The target is a DUF7793 domain-containing protein from Allomuricauda.

Target sequence: MKKHVENDMASMWLENEILFFSWKKEVDLDLSIAQRIVGDRLQLQQGKDYPVLCNLNGLRSVEKDAWCYLVGEGSELIKAIALVYSTPLEYALSQYFKKRMSSIPTQVFGEQSEAKEFLLHSN

Starting binder sequence: MKAEEKEAEQIYGPYAKYGGNPLGGPPKTEKQREAKRKVMEQIKEKFSLESLREELKKAKEGKAIFSPKSPEDREFKENEIKALEEIIKEKEAQ

Predicted complex (target, then binder):
């Protein structure tokens, strides 16, 4: 059973029933990249839904088509989302993320520990 | 929640390419002006001067949006820098 998937852009893994996601470099997220990430996530999940902890560090932009994909088809098997910001610009981005993902419990945090606590209570 | 999604599109939709961040776009409507002001106040409250100065340094070093592809990309970057400078000035005055 795989617990970790990594490529040149991102790393994602399962730990304590939470799916963690982080960027490895700065990324301008287009539809093609979004589709690759979701494909890898679904393969890692093997048909089971998970809460997701998404670290925003590295994300610089998201194209409109990528957004439409992520909030729709790309949100399959996600129970809840915790977004973790580190910088002022990531905070600003997170406010838009939260509003676009309104169909899935989504919250924004400045610390990973708070994000984990939210996801545990959302189960 | 659907109402919140529609409002988000009205406020942030034009800037979705840049992650929906209103700091960089010139506001064209009252809702956009209010959203920018709110985010700037939240950032001023939540982040230290050190963090804000580091973010400004990164933006000025040309690492923000990759190579500018359009006048809109350049304008967004310039406005984002101006917003960060304003936040820093206000926080320094506290």
């Amino acid at each position: 059973m795989k617990k970790h998937v990594e490529n040149d852009m991102a790393s994602m893994w399962l730990e304590n029933e939470i799916l963690f996601f982080s960027w490895k470099k700065e990324v301008d997220l287009d539809l093609s990249i979004a589709q690759r990430i979701v494909g890898d996530r679904l393969q890692l999940q093997q048909g089971k839904d998970y809460p997701v902890l998404c670290n925003l560090n590295g994300l610089r932009s998201v194209e409109k088509d990528a957004w439409c994909y992520l909030v729709g088809e790309g949100s399959e098997l996600i129970k809840a989302i915790a977004l973790v910001y580190s910088t002022p610009l990531e905070y600003a981005l997170s406010q838009y993320f939260k509003k676009r993902m309104s169909s899935i419990p989504t919250q924004v945090f400045g610390e990973q520990s708070e994000a984990k606590e939210f996801l545990l209570h959302s189960n | 929640m659907k109402a919140e999604e529609k409002e988000a599109e009205q406020i942030y939709g034009p800037y979705a390419k840049y992650g929906g961040n209103p700091l960089g776009g010139p506001p064209k409507t009252e809702k956009q002006r209010e959203a920018k002001r709110k985010v700037m106040e939240q950032i001023k409250e939540k982040f230290s001067l050190e963090s804000l100065r580091e973010e400004l340094k990164k933006a000025k070093e040309g690492k923000a949006i990759f190579s500018p592809k359009s006048p809109e990309d350049r304008e967004f970057k310039e406005n984002e820098i101006k917003a960060l400078e304003e936040i820093i000035k206000e926080k320094e005055a506290q």

The structures and all effects on binding described here came from computational prediction and were not measured, so they are at best informed guesses.

## Mutant 1: M1A and F47L

The binder's M1 had no stable contact with the target, whereas its loop residue F47 lay against the target's Y85, T87, P88 and Y91. The mutant was predicted to bind far worse, and no reliable complex was obtained. Leucine is hydrophobic but lacks phenylalanine's broad, flat ring, so F47L was the likelier cause, although it was not tested alone.

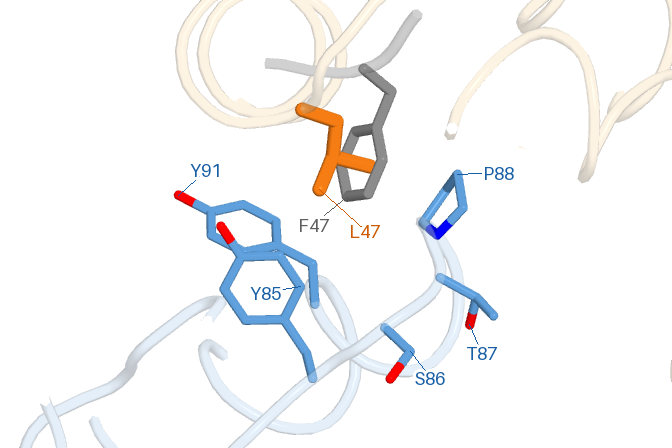
F47L beside target residues Y85, S86, T87, P88 and Y91, with the old side chain in gray, the new one in orange and the target in blue. Here and below, any dashes link polar atoms that lie close in one sampled model; the description keeps to bonds found in a majority of the models.

## Mutant 2: K17Y and Y18S

In a binder loop, K17 grazed the target's S61, V62 and E63, and Y18 grazed V62. The mutant ranked about level with the parent sequence, which was retained. The binder shifted, leaving Y17 without a stable contact and S18 just reaching the target's Y96. New packing by binder Y12 and Y15 against target Y96, K99 and R100 may have offset the losses, which included binder E5's hydrogen bond to S102 and E9's salt bridge to R100.

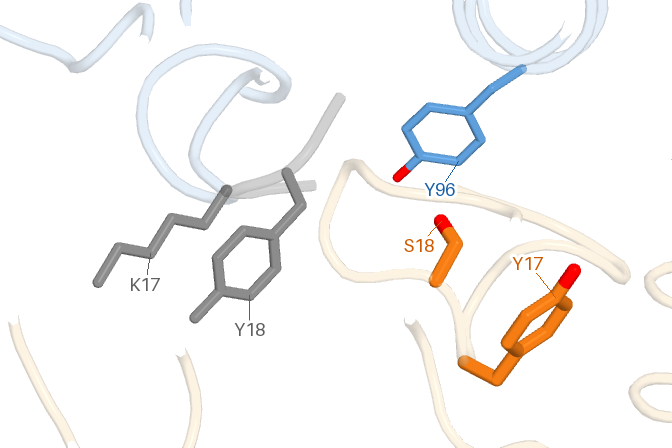
Y18S and K17Y near target Y96, with the old binder laid onto the new pose.

## Mutant 3: Y18H and G62A

Binder Y18 only brushed the target's V62, and binder G62, in helix 3, made no lasting contact. The modelled interface improved, and this mutant became the parent sequence. The contacts did not explain the gain: H18 and A62 behaved like their predecessors, binder E80 lost its packing on target L89, and binder K77 approached the similarly charged target R60. Alanine favors a helix more than glycine does and may have steadied the binder, but the two mutations were not separated.

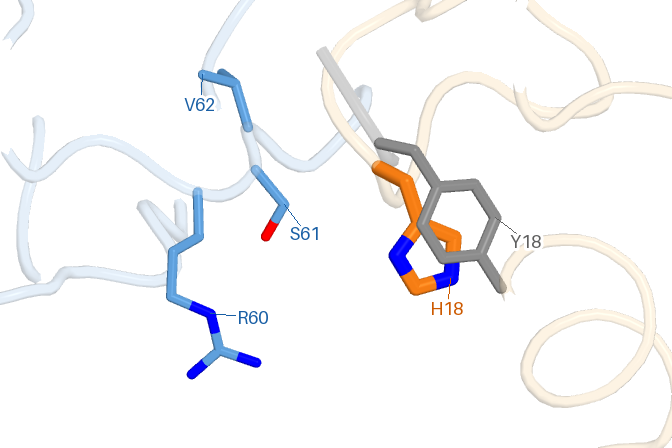
Y18H with target residues R60, S61 and V62.

## Mutant 4: E4F and H18M

E4, in the binder's first helix, lightly touched the target's K99, as H18 did V62. The modelled interaction got weaker, and neither mutation was kept. F4 packed against target C68 and R100, but M18 had no stable partner, binder E5 lost its hydrogen bond and packing with S102, and binder A16 left K64. The new aromatic contact may have come at the cost of the helix's existing fit.

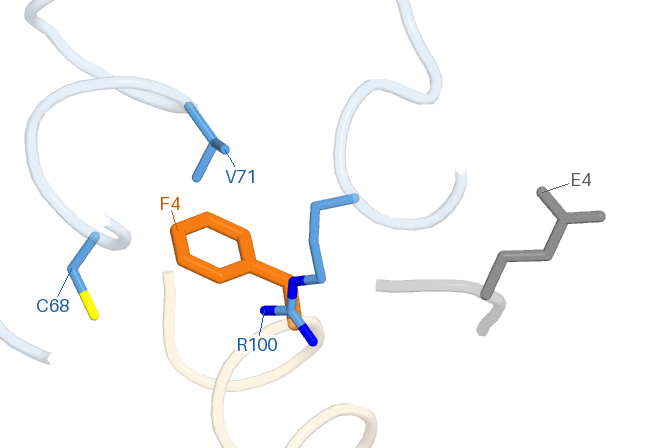
E4F with target C68, V71 and R100, the old binder laid onto the new pose.

## Mutant 5: E55W

E55, in binder helix 3, rested against the target's P88. With tryptophan there, the design ranked far lower and was discarded. W55 packed on target T87 and P88, and binder L84 also reached P88, while binder E5 lost its packing on S102. Extra hydrophobic contact was therefore not enough. The ring may have been too bulky for the site, and it removed a negative charge near the target's R60.

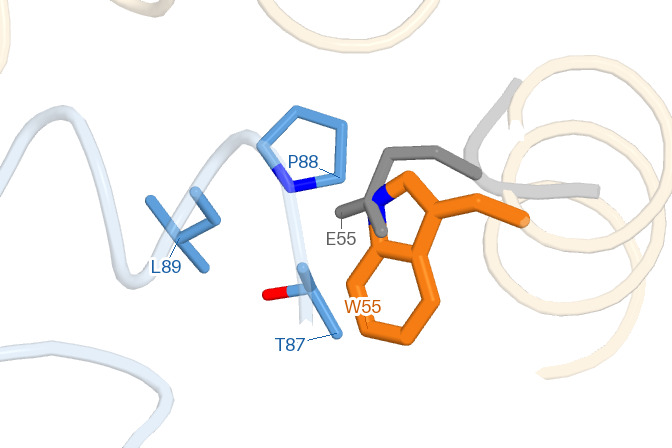
E55W with target residues T87, P88 and L89.

## Mutant 6: F47P and E80R

Binder F47 covered the target's Y85, T87, P88 and Y91, while E80, in helix 4, just reached L89. Predicted binding was far worse, with no trustworthy placement of the binder, and the parent sequence stayed. Proline removes the aromatic ring and restricts the backbone, and arginine reverses the charge at position 80. Either could have contributed, though F47 had much more contact to lose.

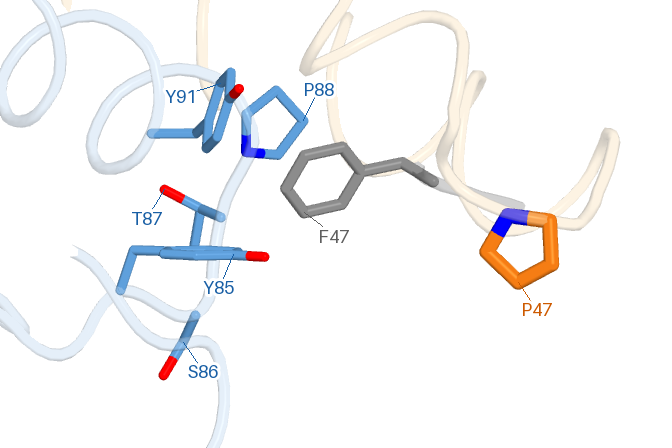
F47P laid onto the earlier design's pose, with target Y85, S86, T87, P88 and Y91.

## Mutant 7: M1F and F47L

Binder M1 had no regular partner, and F47 sat on the target patch around P88 and Y91. The modelled interface deteriorated sharply, no dependable complex emerged, and the mutant was dropped. F47L had now fared equally poorly with a small and a large residue at position 1, which pointed to the loss of the F47 ring as the shared cause.

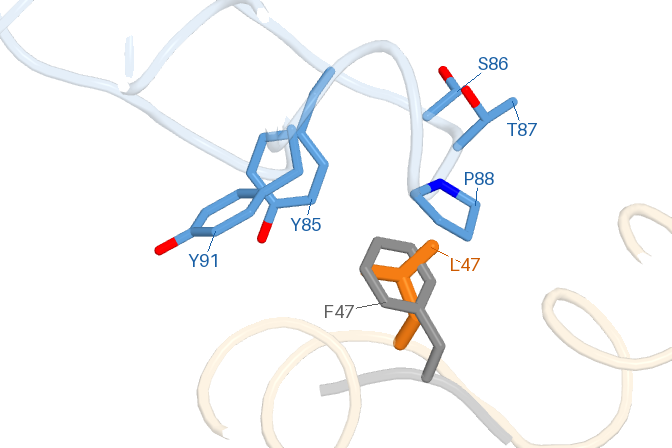
F47L with target residues Y85, S86, T87, P88 and Y91.

## Mutant 8: A8V and K46H

A8, in binder helix 1, nestled against the target's Y96, K99 and R100, and K46, in helix 2, lay along Y91. The mutant ranked far below the parent sequence and was rejected. V8 kept Y96 and R100 but not K99, and H46 still touched Y91. Hydrogen bonds from binder E5 to S102 and binder Q42 to Y91 both disappeared. Branched valine may have crowded a spot suited to alanine, or histidine may have disturbed its neighbor Q42.

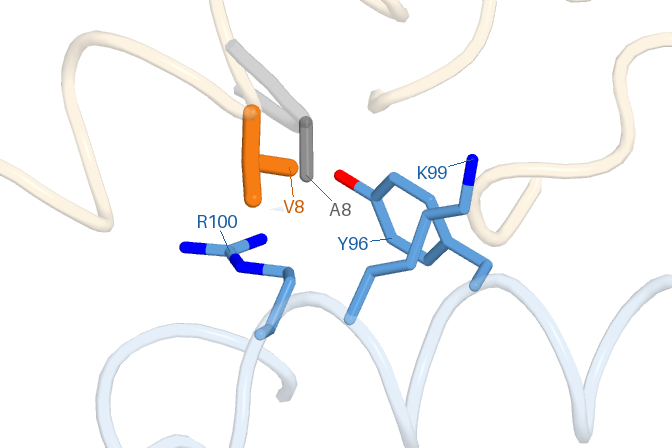
A8V with target residues Y96, K99 and R100.

## Mutant 9: F66K

F66 lay in a binder loop and had no persistent contact with the target. The lysine mutant was predicted to bind better and became the new parent sequence. K66 made no stable contact either, so the effect appeared indirect. Binder P22 gained packing on target L93, and binder K77 moved away from target R60, though binder A16 lost K64. Relief of that repulsion between positive charges may have helped.

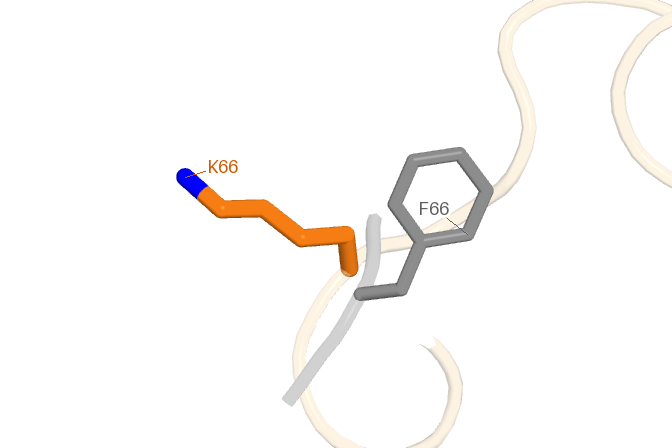
F66K, with no target residue close enough to be drawn.

## Mutant 10: Y12I and F47S

Binder Y12, in helix 1, leaned on the target's Y96, and F47 on Y85, T87, P88 and Y91. The modelled interaction got much weaker, and the parent sequence was kept. The binder could not be placed with confidence. Two aromatic contacts had been removed together, so their shares were unknown, but small, polar serine seemed a poor substitute on the largely hydrophobic patch under F47.

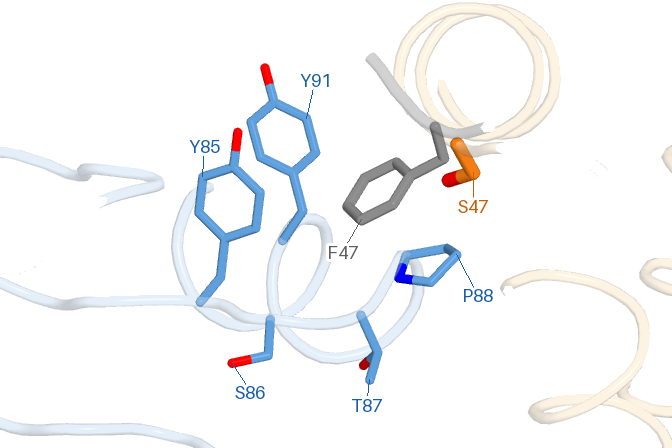
F47S with target residues Y85, S86, T87, P88 and Y91.

## Mutant 11: I43L and E80K

I43, in binder helix 2, packed against the target's P88 and Y91, and E80 skimmed L89. This pair ranked far lower and was not carried forward. Both new residues kept those partners, yet the binder shifted. Its G20 lost a backbone hydrogen bond to target V62, N21 left L89, P22 left A92, and K66 came close to the positive target R60. Leucine's different branching may have reseated the helix, or the added positive charge may have been unwelcome near R60.

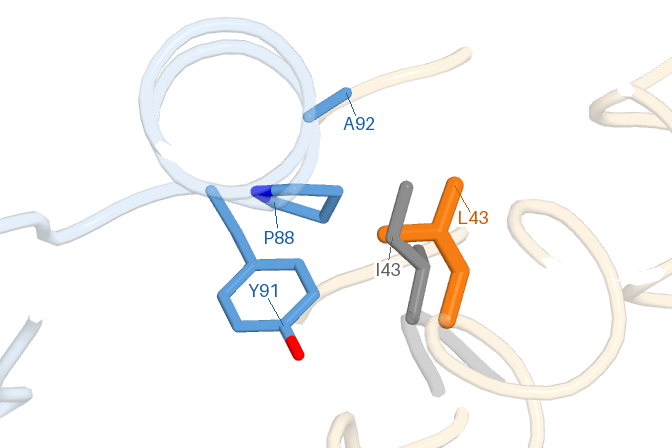
I43L with target residues P88, Y91 and A92.

## Mutant 12: N21Q and E55D

The binder's loop residue N21 lay against target L89, and E55 against P88 and L89. The mutant was predicted to bind worse and was set aside. The longer Q21 left L89 and only grazed target S61. D55 kept its packing and added a hydrogen bond to the L89 backbone, while binder G19 bonded to the V62 backbone and Y12 reached K99. These gains were apparently outweighed, perhaps by the lost N21 contact or by aspartate's shorter reach and lower helix propensity.

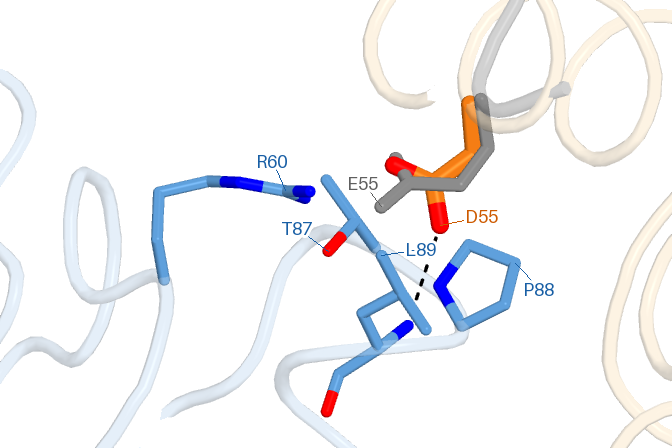
E55D with target residues R60, T87, P88 and L89.

## Mutant 13: I11F and F47M

Binder I11, in helix 1, had no consistent target contact, while F47 occupied the patch from Y85 to Y91. The modelled interface deteriorated severely, giving no credible complex, and the parent sequence stood. Methionine is large and hydrophobic, but it is flexible and has no flat face. The result fitted a need for phenylalanine's shape, although I11F could also have contributed.

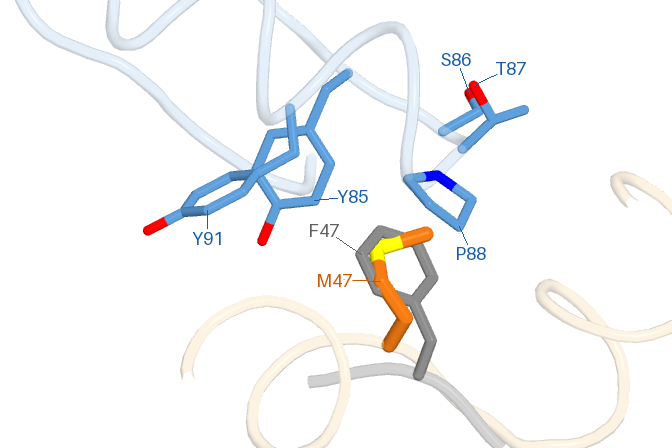
F47M with target residues Y85, S86, T87, P88 and Y91.

## Mutant 14: G20M and N21L

Binder G20 formed a backbone-to-backbone hydrogen bond with the target's V62, and N21 touched L89. The modelled interaction weakened, so both mutations were dropped. In a shifted pose, M20 packed on target Y96 and K99, L21 brushed Y96, and binder P22 packed there too. Binder Y12 lost Y96, A8 lost K99, and E5 lost its bond to S102. Glycine and asparagine permit unusual backbone angles, so replacing them probably reshaped the loop, which then competed with helix 1 for the same surface.

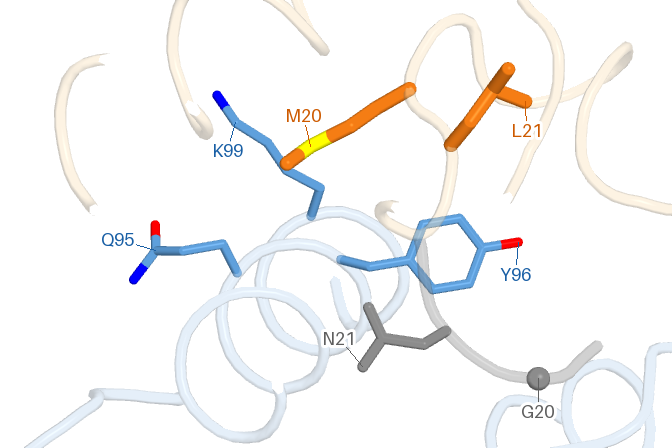
G20M and N21L with target Q95, Y96 and K99, the old binder laid onto the new pose.

## Mutant 15: F47I and L52V

Binder F47 and L52, the latter in helix 3, both pressed on the target's P88, with F47 also reaching Y85, T87 and Y91. Far poorer binding was predicted, and the mutant was discarded. No convincing pose was found. Both replacements were smaller and branched near the backbone, and probably left P88 poorly covered.

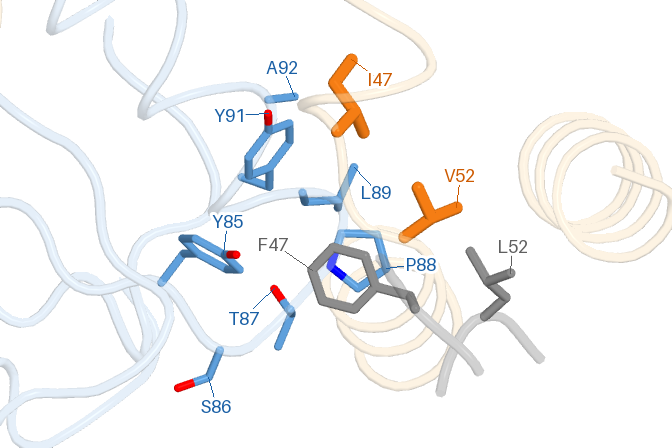
F47I and L52V laid onto the earlier design's pose, with target Y85, S86, T87, P88, L89, Y91 and A92.

## Mutant 16: K17Y and K63L

Binder K17 made glancing contact with the target's K64, and K63, in helix 3, had no stable contact. The mutant ranked higher and became the parent sequence. Y17 still only grazed K64 and L63 had no regular partner, but binder Y12 gained packing on target K99, and P22 on Y96. Removing positive charge opposite a lysine-bearing surface may have let the binder settle more closely. K17Y had brought no net gain alongside Y18S, however, and neither mutation could be credited alone.

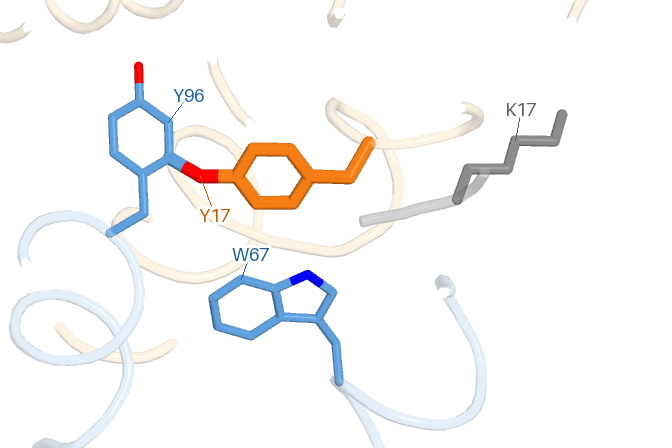
K17Y with target W67 and Y96, the old binder laid onto the new pose.

## Mutant 17: Y17K and A35V

Binder Y17 lightly touched the target's K64, and the backbone of A35, in helix 2, hydrogen-bonded to Y96. Predicted binding got worse, and the parent sequence was retained. K17 still grazed K64, but V35 lost the Y96 bond. Binder G19 took over from G20 in bonding to target V62 and also bonded to W67, while N21 left L89 and P22 left A92. Valine's bulk may have obstructed Y96, or the restored lysine may have unsettled the loop.

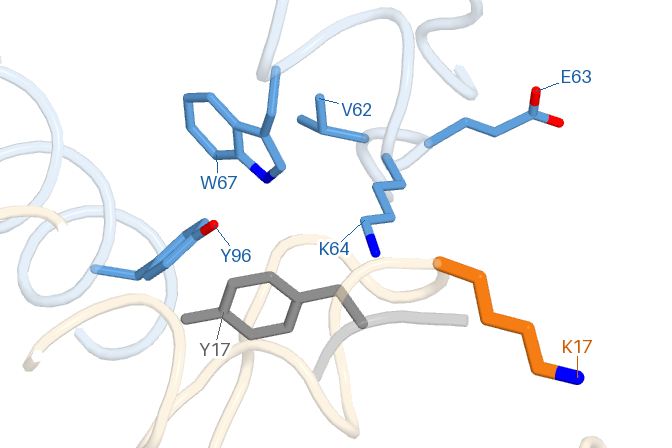
Y17K with target residues V62, E63, K64, W67 and Y96.

## What the predictions favor

The best design was mutant 16, carrying K17Y, Y18H, G62A, K63L and F66K. It ranked far above the starting binder and had a confidently predicted interface.

Final binder sequence: MKAEEKEAEQIYGPYAYHGGNPLGGPPKTEKQREAKRKVMEQIKEKFSLESLREELKKAKEALAIKSPKSPEDREFKENEIKALEEIIKEKEAQ

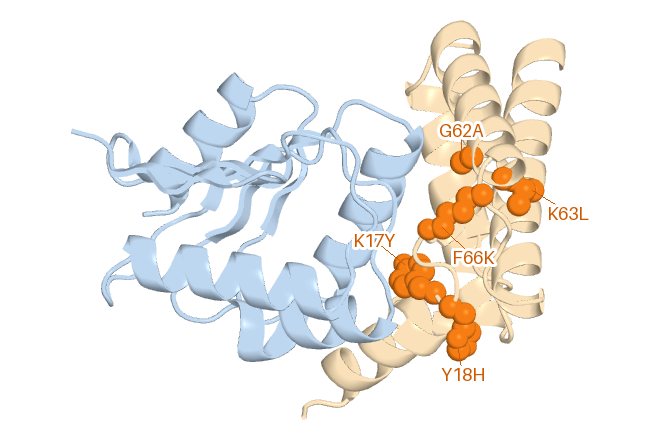
The final complex, with the target in pale blue, the binder in pale orange and the side chains that differ from the start as orange spheres.

The predictions favored close hydrophobic packing around the target's P88 and Y91, supplied by binder F47, I43, V39, L52 and the aliphatic stem of K46, with Q42 hydrogen-bonding to Y91. Phenylalanine at 47 seemed especially important: every mutant lacking it lost a reliable pose, although each carried a second mutation.

Around target Y96, K99 and R100, the favored binder had an aromatic Y12 and small alanines at 8 and 35. Its G20, N21 and P22 loop bonded to the V62 backbone and covered L89, A92, L93 and Y96. Polar contacts completed the final model: binder E55 and E80 paired with target R60, K58 with E26, K69 with E63, and E5 with S102.

The predictions argued against bulk at binder position 55 and, less directly, against positive charge at 80 or larger residues at 8, 20, 21 and 35. New contacts often failed to compensate for disturbing existing ones. All the retained mutations lay at positions with little or no direct contact, so the predictions favored preserving the central packing and adjusting the residues around it.